A helical protein surface that mixes oily and charged side chains poses a chemical problem: a binder has to cover the hydrophobic groups without stranding the polar ones away from water. The target here, an Hpt domain-containing protein from Comamonadaceae, offered such a surface, with phenylalanines and a tyrosine among glutamines, an aspartate and arginines. The binder was a nanobody. Every structure and outcome described here was computed, and none was measured.

Target sequence: MSTPQEQFRQFLESQRADYRHALPARLQQLQALWTAIDAGAAAPPLGELERLAHTLAGTAGTFGLREVGQAARALEALLAQAGEGGGPLTPGQRAEISRAVAALQDSPRD

Starting nanobody: QVQLQESGGGLVQPGGSLRLSCAASGTGDLGFSTGWYRQAPGKERELVASITGSGLTLYAESVEGRFTISRDNVKNTLYLQMNSLKPEDTAMYYCRDYIWDSWGQGTQVTVSS

The predicted pose of the binder on its target:
Amino acid sequence: MSTPQEQFRQFLESQRADYRHALPARLQQLQALWTAIDAGAAAPPLGELERLAHTLAGTAGTFGLREVGQAARALEALLAQAGEGGGPLTPGQRAEISRAVAALQDSPRD
Amino acid sequence: QVQLQESGGGLVQPGGSLRLSCAASGTGDLGFSTGWYRQAPGKERELVASITGSGLTLYAESVEGRFTISRDNVKNTLYLQMNSLKPEDTAMYYCRDYIWDSWGQGTQVTVSS
Repeated sequence: MSTPQEQFRQFLESQRADYRHALPARLQQLQALWTAIDAGAAAPPLGELERLAHTLAGTAGTFGLREVGQAARALEALLAQAGEGGGPLTPGQRAEISRAVAALQDSPRD
Repeated sequence: QVQLQESGGGLVQPGGSLRLSCAASGTGDLGFSTGWYRQAPGKERELVASITGSGLTLYAESVEGRFTISRDNVKNTLYLQMNSLKPEDTAMYYCRDYIWDSWGQGTQVTVSS
């Protein structure tokens, strides 16, 4: 019988595995949202993409995915800056956000 | 967006039983780490029970042996079976998805004679 400390550690490791298993679907959702926004969709708004980036930035490091968290934070910052303008995204903003989304998608997940 | 809906709360006498359910809609998947929390008036929200995708469970000491967390992956539903209920179990009960860091709106459980 494992100790309470070992049982709790196994529980946390199981939670981390769950996060890694769930992450591809979350990143696919993020990519689909950006693709729609970049194609000129009126909804969903840029704020929804920012919210997804924020959640990844706040959670990924806790589950041992530091690079994912850092990439999400970089994306979140670009989205916040773009939202301050209030108008349509410029070609430069679209290029920066597209690169940040790609960097997030390519971040190590192991 | 994940939306969580709790149900199954109500008024019950001490010693009674209730089964809470939590359903996810939208893109939610309760097949991963999820849990139940509760908040009594004037108190902080506290963990009651958690379950991981592989089925590992964790219970608060105050409910161990009386409550059972479980999940039906086909129905995408999380359950809390509550037996031998005590007045101290009176609280608003919330479902949580740890992966999306999402909470439901809660279901009230009142244990009173």

Residues are numbered sequentially along each chain, with no antibody numbering scheme. In the starting model, the nanobody's CDR1 loop sat by target D18, H21 and A22. CDR2 covered target F8, Q10 and F11 and hydrogen bonded to S14 and D18, while CDR3 reached target D18, Y19 and R26. Each round mutated the best design so far and was judged against it. Mutations always refer to the binder.

The first round tried S33->N + S50->T. In CDR1, S33 had hydrogen bonded to target D18, with a backbone bond as well, and in CDR2, S50 had grazed target F11. The modelled interface deteriorated. T50 made firmer contact with F11, but N33 bonded to target Q15 and merely rested against D18. Losing the bonds to the aspartate may have been costly, though either mutation could have been responsible.

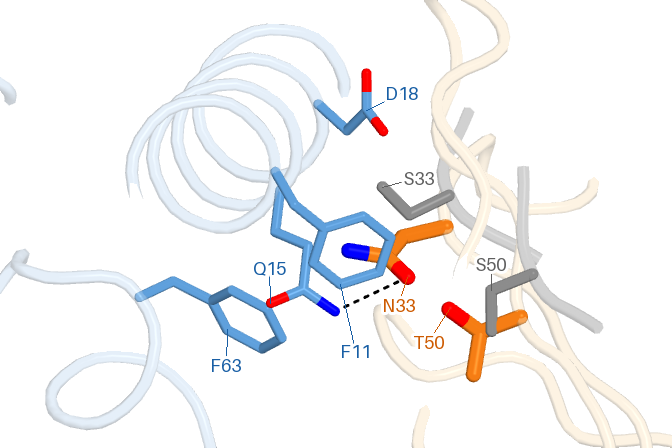
S33->N + S50->T near target F11, Q15, D18 and F63, with old side chains in gray, new ones in orange and target residues in blue. Throughout, dashed lines are the polar contacts of just the one model drawn; only those that persist from model to model count as bonds in the text.

Round two combined F32->K + I99->L. F32 in CDR1 had lain across target D18, H21 and A22, and I99 in CDR3 against target D18 and Y19. The modelled interaction got stronger, and this became the best design so far. K32 only brushed D18, and binder S33 traded its bonds to D18 for one to Q15. L99 kept the isoleucine's partners, reached target F63 and made a backbone hydrogen bond to R26. Leucine branches farther from the backbone and may have fitted better, while lysine may have suited the nearby negative charge.

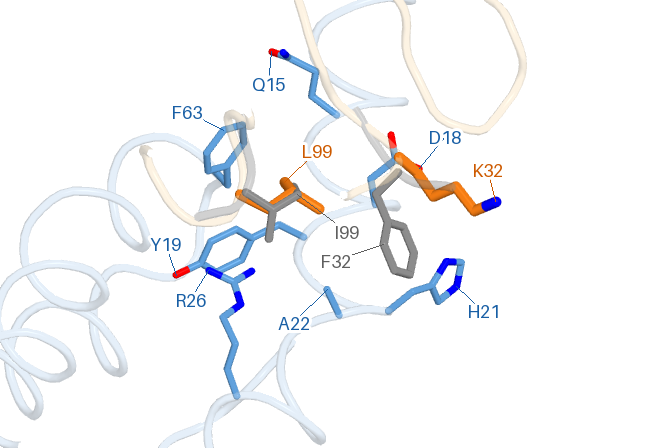
I99->L + F32->K beside target D18, Y19, H21, A22 and R26.

Next came W100->I, at a CDR3 position where tryptophan had leaned on target R26. The calculation favored it, and it was carried forward. I100 settled against target T55 instead. Since this was the only mutation, the gain belonged to it, perhaps because a smaller hydrophobic side chain was easier to seat than the bulky indole ring.

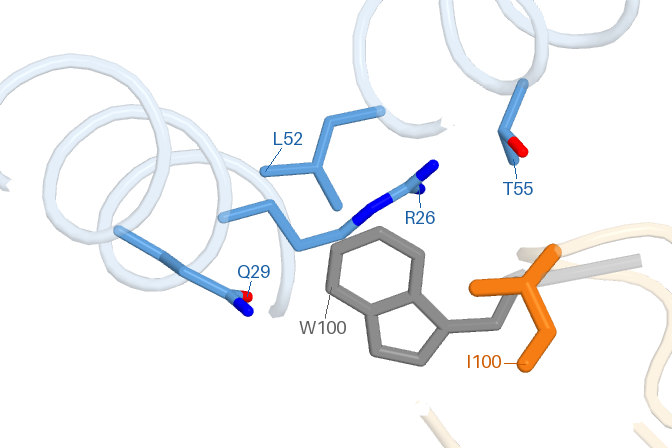
W100->I with target R26, Q29, L52 and T55.

Round four tested D29->S + T34->L + Y98->K. Neither CDR1 residue had held a lasting contact with the target, and Y98 in CDR3 had only skimmed target Q15, T59 and F63. The modelled interface was about as good as before, so the mutations were not kept. S29 and L34 also stayed clear of the target. K98 hydrogen bonded to Q15, while binder S33 switched from Q15 back to D18, which looked more like an exchange of polar partners than a gain.

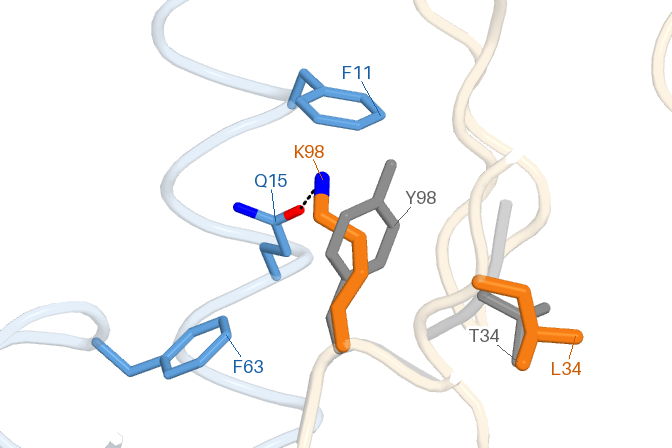
Y98->K + T34->L near target F11, Q15 and F63.

In round five the pair was S33->T + Y98->K. S33 had been bonded to target Q15 and in contact with D18, with Y98 still at the fringe of Q15, T59 and F63. The calculation strongly disfavored the pair. T33 bonded to D18, and K98 lay against F63 without bonding to Q15. Farther along CDR3, L99 lost its backbone bond to target R26 and I100 left T55, suggesting that the loop had been unsettled.

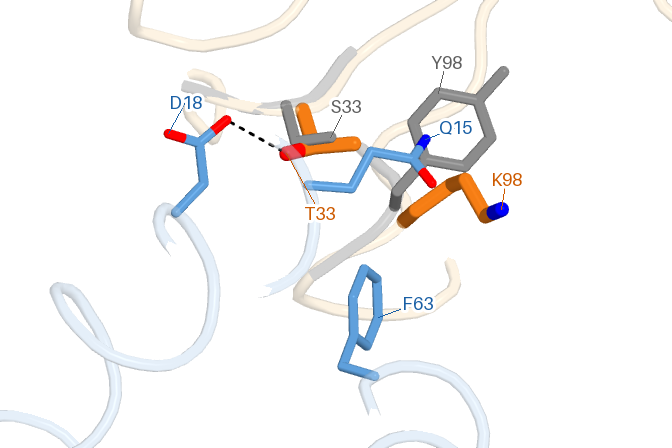
S33->T + Y98->K with target Q15, D18 and F63.

L99->Y then replaced the leucine that touched target D18, Y19 and F63 and bonded through its backbone to R26. The modelled interface deteriorated sharply. The complex could no longer be placed reliably, so there were no new contacts to interpret. A long, rigid phenol may simply have been too large for the space.

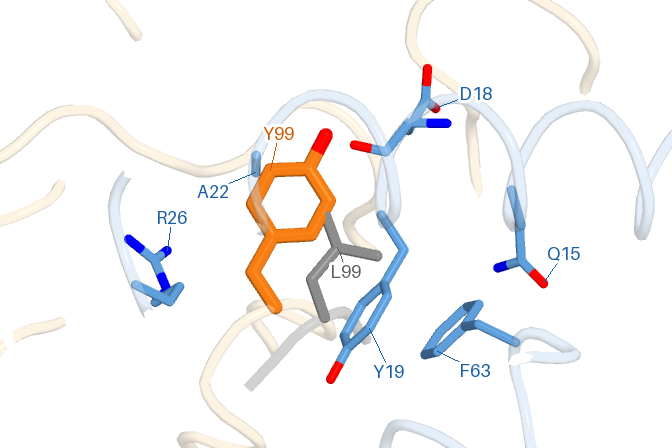
L99->Y among target Q15, D18, Y19, A22, R26 and F63.

Round seven took S33->T alone, adding a methyl group to the serine that sat between target Q15 and D18. The modelled interaction got much weaker. T33 again bonded to D18 and rested on Q15, while binder L99 gained target A22 but lost D18, F63 and its bond to R26. In this setting, a small addition in CDR1 appeared sufficient to displace CDR3.

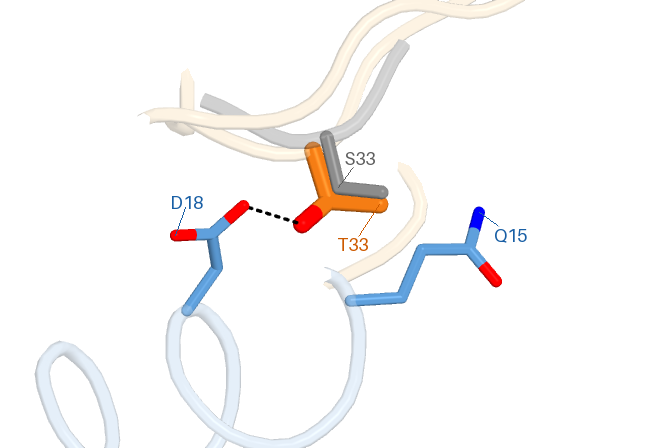
S33->T beside target Q15 and D18.

With D101->Y, round eight changed a CDR3 aspartate that had made only glancing contact with target T59. This was heavily disfavored by the calculation. Y101 found new partners in target H54 and T55, but binder L99 came away from D18 and F63, and the framework residue Q1 lost a hydrogen bond to target R51. The ring probably gained its contacts at the expense of the loop's existing fit.

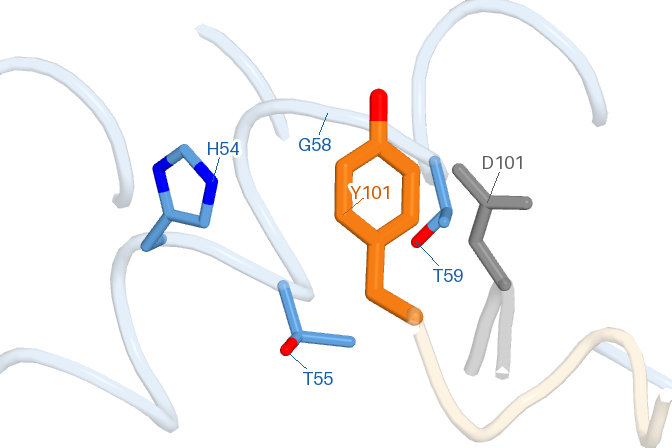
D101->Y with target H54, T55, G58 and T59.

Round nine brought together S33->T + T34->L + Y98->K, altering the serine bonded to target Q15, its neighbor with no regular target contact, and the tyrosine grazing Q15, T59 and F63. The modelled interaction was essentially unchanged, and the design was set aside. T33 bonded to D18 and K98 to Q15, and binder L99 and I100 held their places, although Q1 lost its bond to R51. Only T34->L distinguished this variant from round five, so it offset that large loss while staying off the target. It may have acted by adjusting how the binder's own loops were supported.

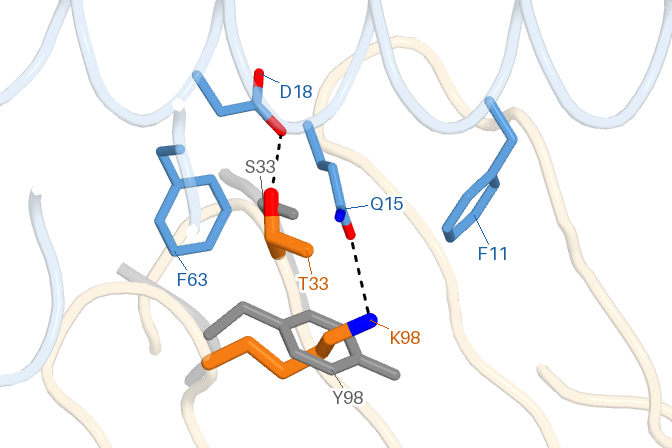
S33->T + Y98->K near target F11, Q15, D18 and F63.

The tenth round tried L58->Y + L99->V. L58 in CDR2 had covered target F8 and F11, and L99 had spanned D18, Y19 and F63, with its backbone bonded to R26. The modelled interface deteriorated badly. Y58 retained both phenylalanines. V99 kept Y19 and the R26 bond but no longer reached D18 or F63, and binder I100 slipped off T55. Valine's shorter reach was a plausible cause, though the tyrosine may have contributed.

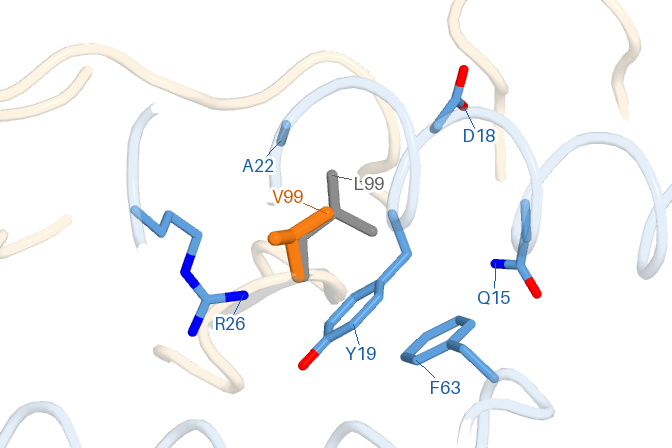
L99->V among target Q15, D18, Y19, A22, R26 and F63.

S50->Y + T57->I followed, both in CDR2, where S50 now rested against target F11 and T57 just brushed it. The calculation disfavored them by a wide margin and gave no dependable binding arrangement. A tyrosine in the space of a serine could have collided with F11, but its effect could not be separated from the isoleucine's.

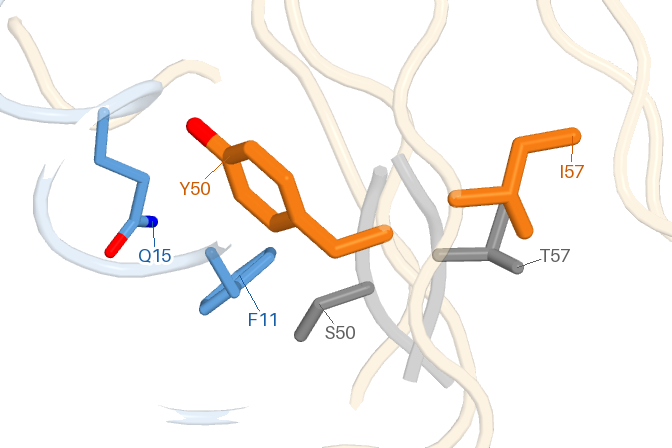
S50->Y + T57->I next to target F11 and Q15.

Round twelve paired K32->L + L56->G. The lysine had been in light contact with target D18, and L56 in CDR2 had lain over target Q10 and F11. The modelled interaction became far weaker. L32 only skimmed D18 and H21, while G56 lost Q10 and scarcely reached F11. Stripping hydrophobic cover from that ring was a likely cost, and removing a positive charge near D18 may have added to it.

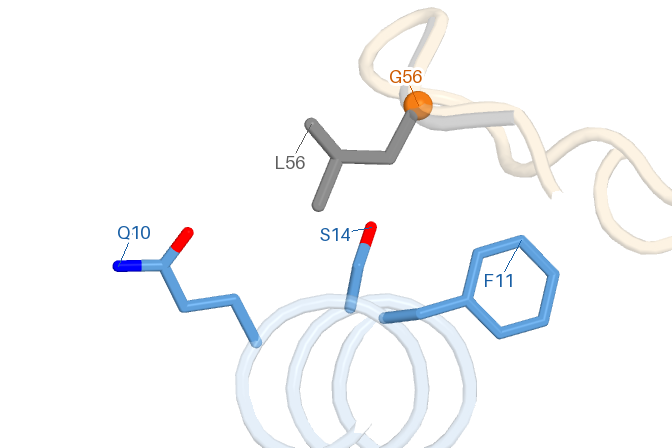
L56->G with target Q10, F11 and S14.

Round thirteen mutated each loop with S33->A + T52->F + I100->Y. S33 had bonded to target Q15, T52 had touched F11 and hydrogen bonded to S14, and I100 had rested on T55. The modelled interface deteriorated severely, leaving no trustworthy placement of the binder. Two hydrogen-bonding hydroxyls had gone and two rings had arrived, so lost bonds and crowding were both possible explanations.

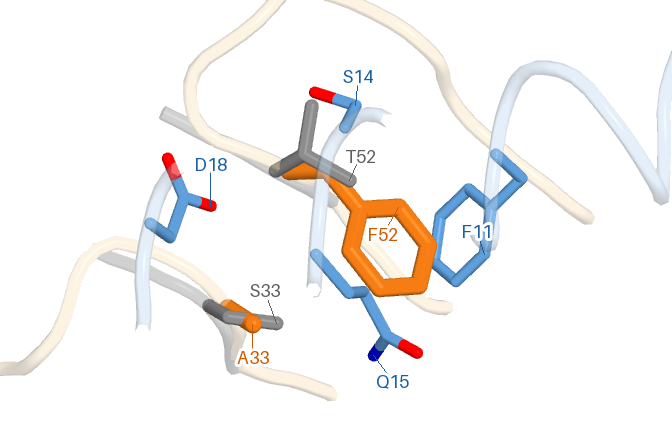
T52->F + S33->A near target F11, S14, Q15 and D18, with the variant laid onto the earlier design's pose.

Then came G53->L + L99->I. G53 in CDR2 had made a backbone hydrogen bond to target D18, and L99 had contacted D18, Y19, F63 and R26. The pair was strongly disfavored by the calculation. L53 preserved the backbone bond, but I99 lost F63 and the bond to R26, while binder I100 and Q1 let go of T55 and R51. This fitted a preference for leucine's shape at position 99, although replacing a flexible glycine could also have strained CDR2.

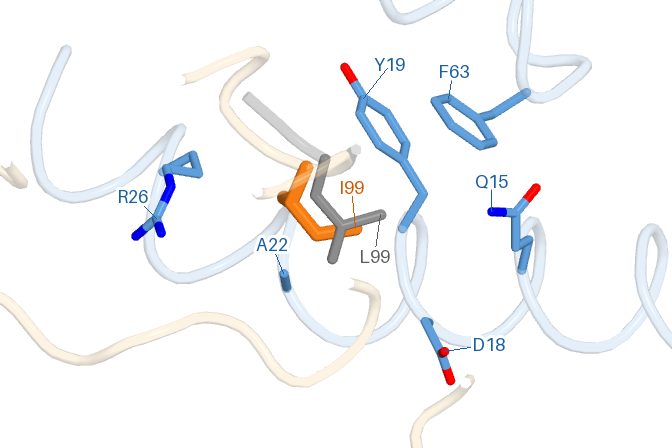
L99->I among target Q15, D18, Y19, A22, R26 and F63.

Round fifteen tested L56->M at the leucine lying over target Q10 and F11. The modelled interaction held about level, and leucine stayed. M56 touched the same residues, suggesting that another hydrophobic side chain of similar size could do the same job.

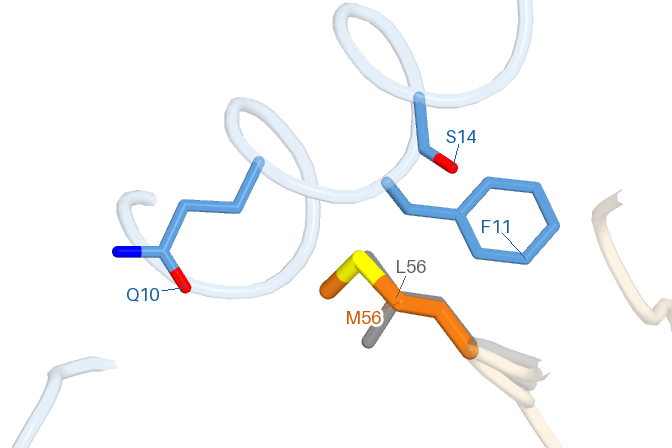
L56->M with target Q10, F11 and S14.

Round sixteen combined L58->N + Y98->E + I100->F. L58 had covered target F8 and F11, Y98 had grazed Q15, T59 and F63, and I100 had touched T55. The modelled interface improved, making this the best design so far. N58 kept both phenylalanines, and E98 remained at the edge of Q15 and F63. F100 spread across Y19, A22, R26 and T55, while binder S33 bonded to D18 again and L99 gave up its bond to R26. A flat ring bridging these target helices was an appealing explanation, but the gain belonged to the three mutations together.

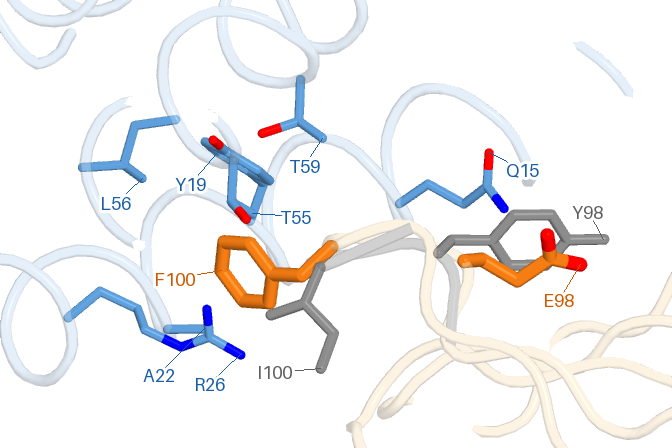
I100->F + Y98->E near target Q15, Y19, A22, R26 and T55.

G53->R + F100->W was tried on that design, changing the glycine bonded to target D18 and the ring lying across Y19, A22, R26 and T55. The modelled interaction got weaker. R53 kept the backbone bond and added a hydrogen bond to target H21, and W100 extended to L23 and L56 of the target. These richer contacts did not explain the loss. Strain from replacing glycine or from fitting the larger ring was possible.

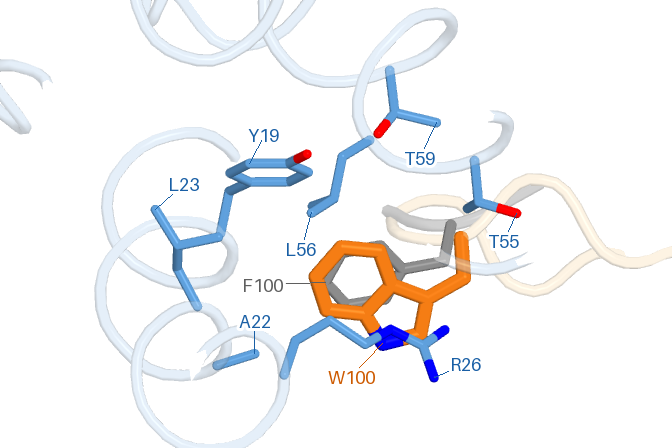
F100->W among target Y19, A22, L23, R26, T55 and L56.

Round eighteen made the single mutation E98->G, removing a side chain that had only brushed target Q15 and F63. The calculation disfavored it strongly, and no convincing complex emerged. Tyrosine, lysine and glutamate had each been accommodated here in some design, so glycine may have made CDR3 too flexible to present L99 and F100.

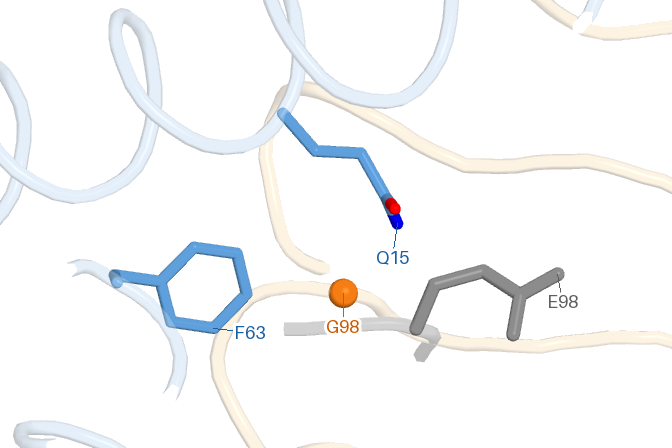
E98->G beside target Q15 and F63.

The best design overall came from round sixteen. It carried F32->K + L58->N + Y98->E + I99->L + W100->F, and the calculation favored it greatly over the start, with a confidently predicted interface.

Final nanobody: QVQLQESGGGLVQPGGSLRLSCAASGTGDLGKSTGWYRQAPGKERELVASITGSGLTNYAESVEGRFTISRDNVKNTLYLQMNSLKPEDTAMYYCRDELFDSWGQGTQVTVSS

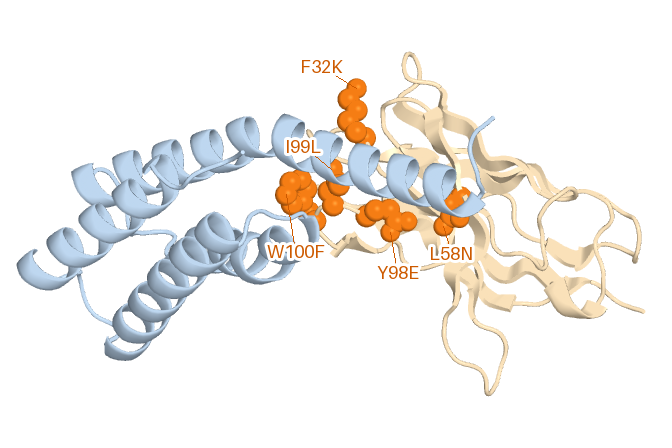
The whole final complex, with the target in pale blue, the binder in pale orange and the side chains that differ from the start as orange spheres.

Against this target, the predictions favor hydrophobic contacts on either side of a polar center. In CDR3, that means leucine at binder position 99, against target D18, Y19 and F63, and a medium-sized hydrophobic residue at 100, with phenylalanine spanning Y19, A22, R26 and T55 in the best design. In CDR2, leucine or methionine at 56 covers target Q10 and F11, helped by a small S50 and by position 58, where asparagine is compatible with F8 and F11. In the center, binder T52 and S54 hydrogen bond to target S14, while S33 and the G53 backbone bond to D18, with K32 alongside. At the edge, binder Q1 meets target R51.

The predictions argue against tyrosine at binder positions 99 or 101, glycine at 98, and threonine at 33 without leucine at 34. Tryptophan at 100 did worse than isoleucine. Bulky residues at 50, 52 or 53, glycine at 56, and valine or a return to isoleucine at 99 also merit caution, although they were disfavored only in combination with other mutations. Added contacts were not enough in these models, which tended to favor side chains that left their neighbors well seated.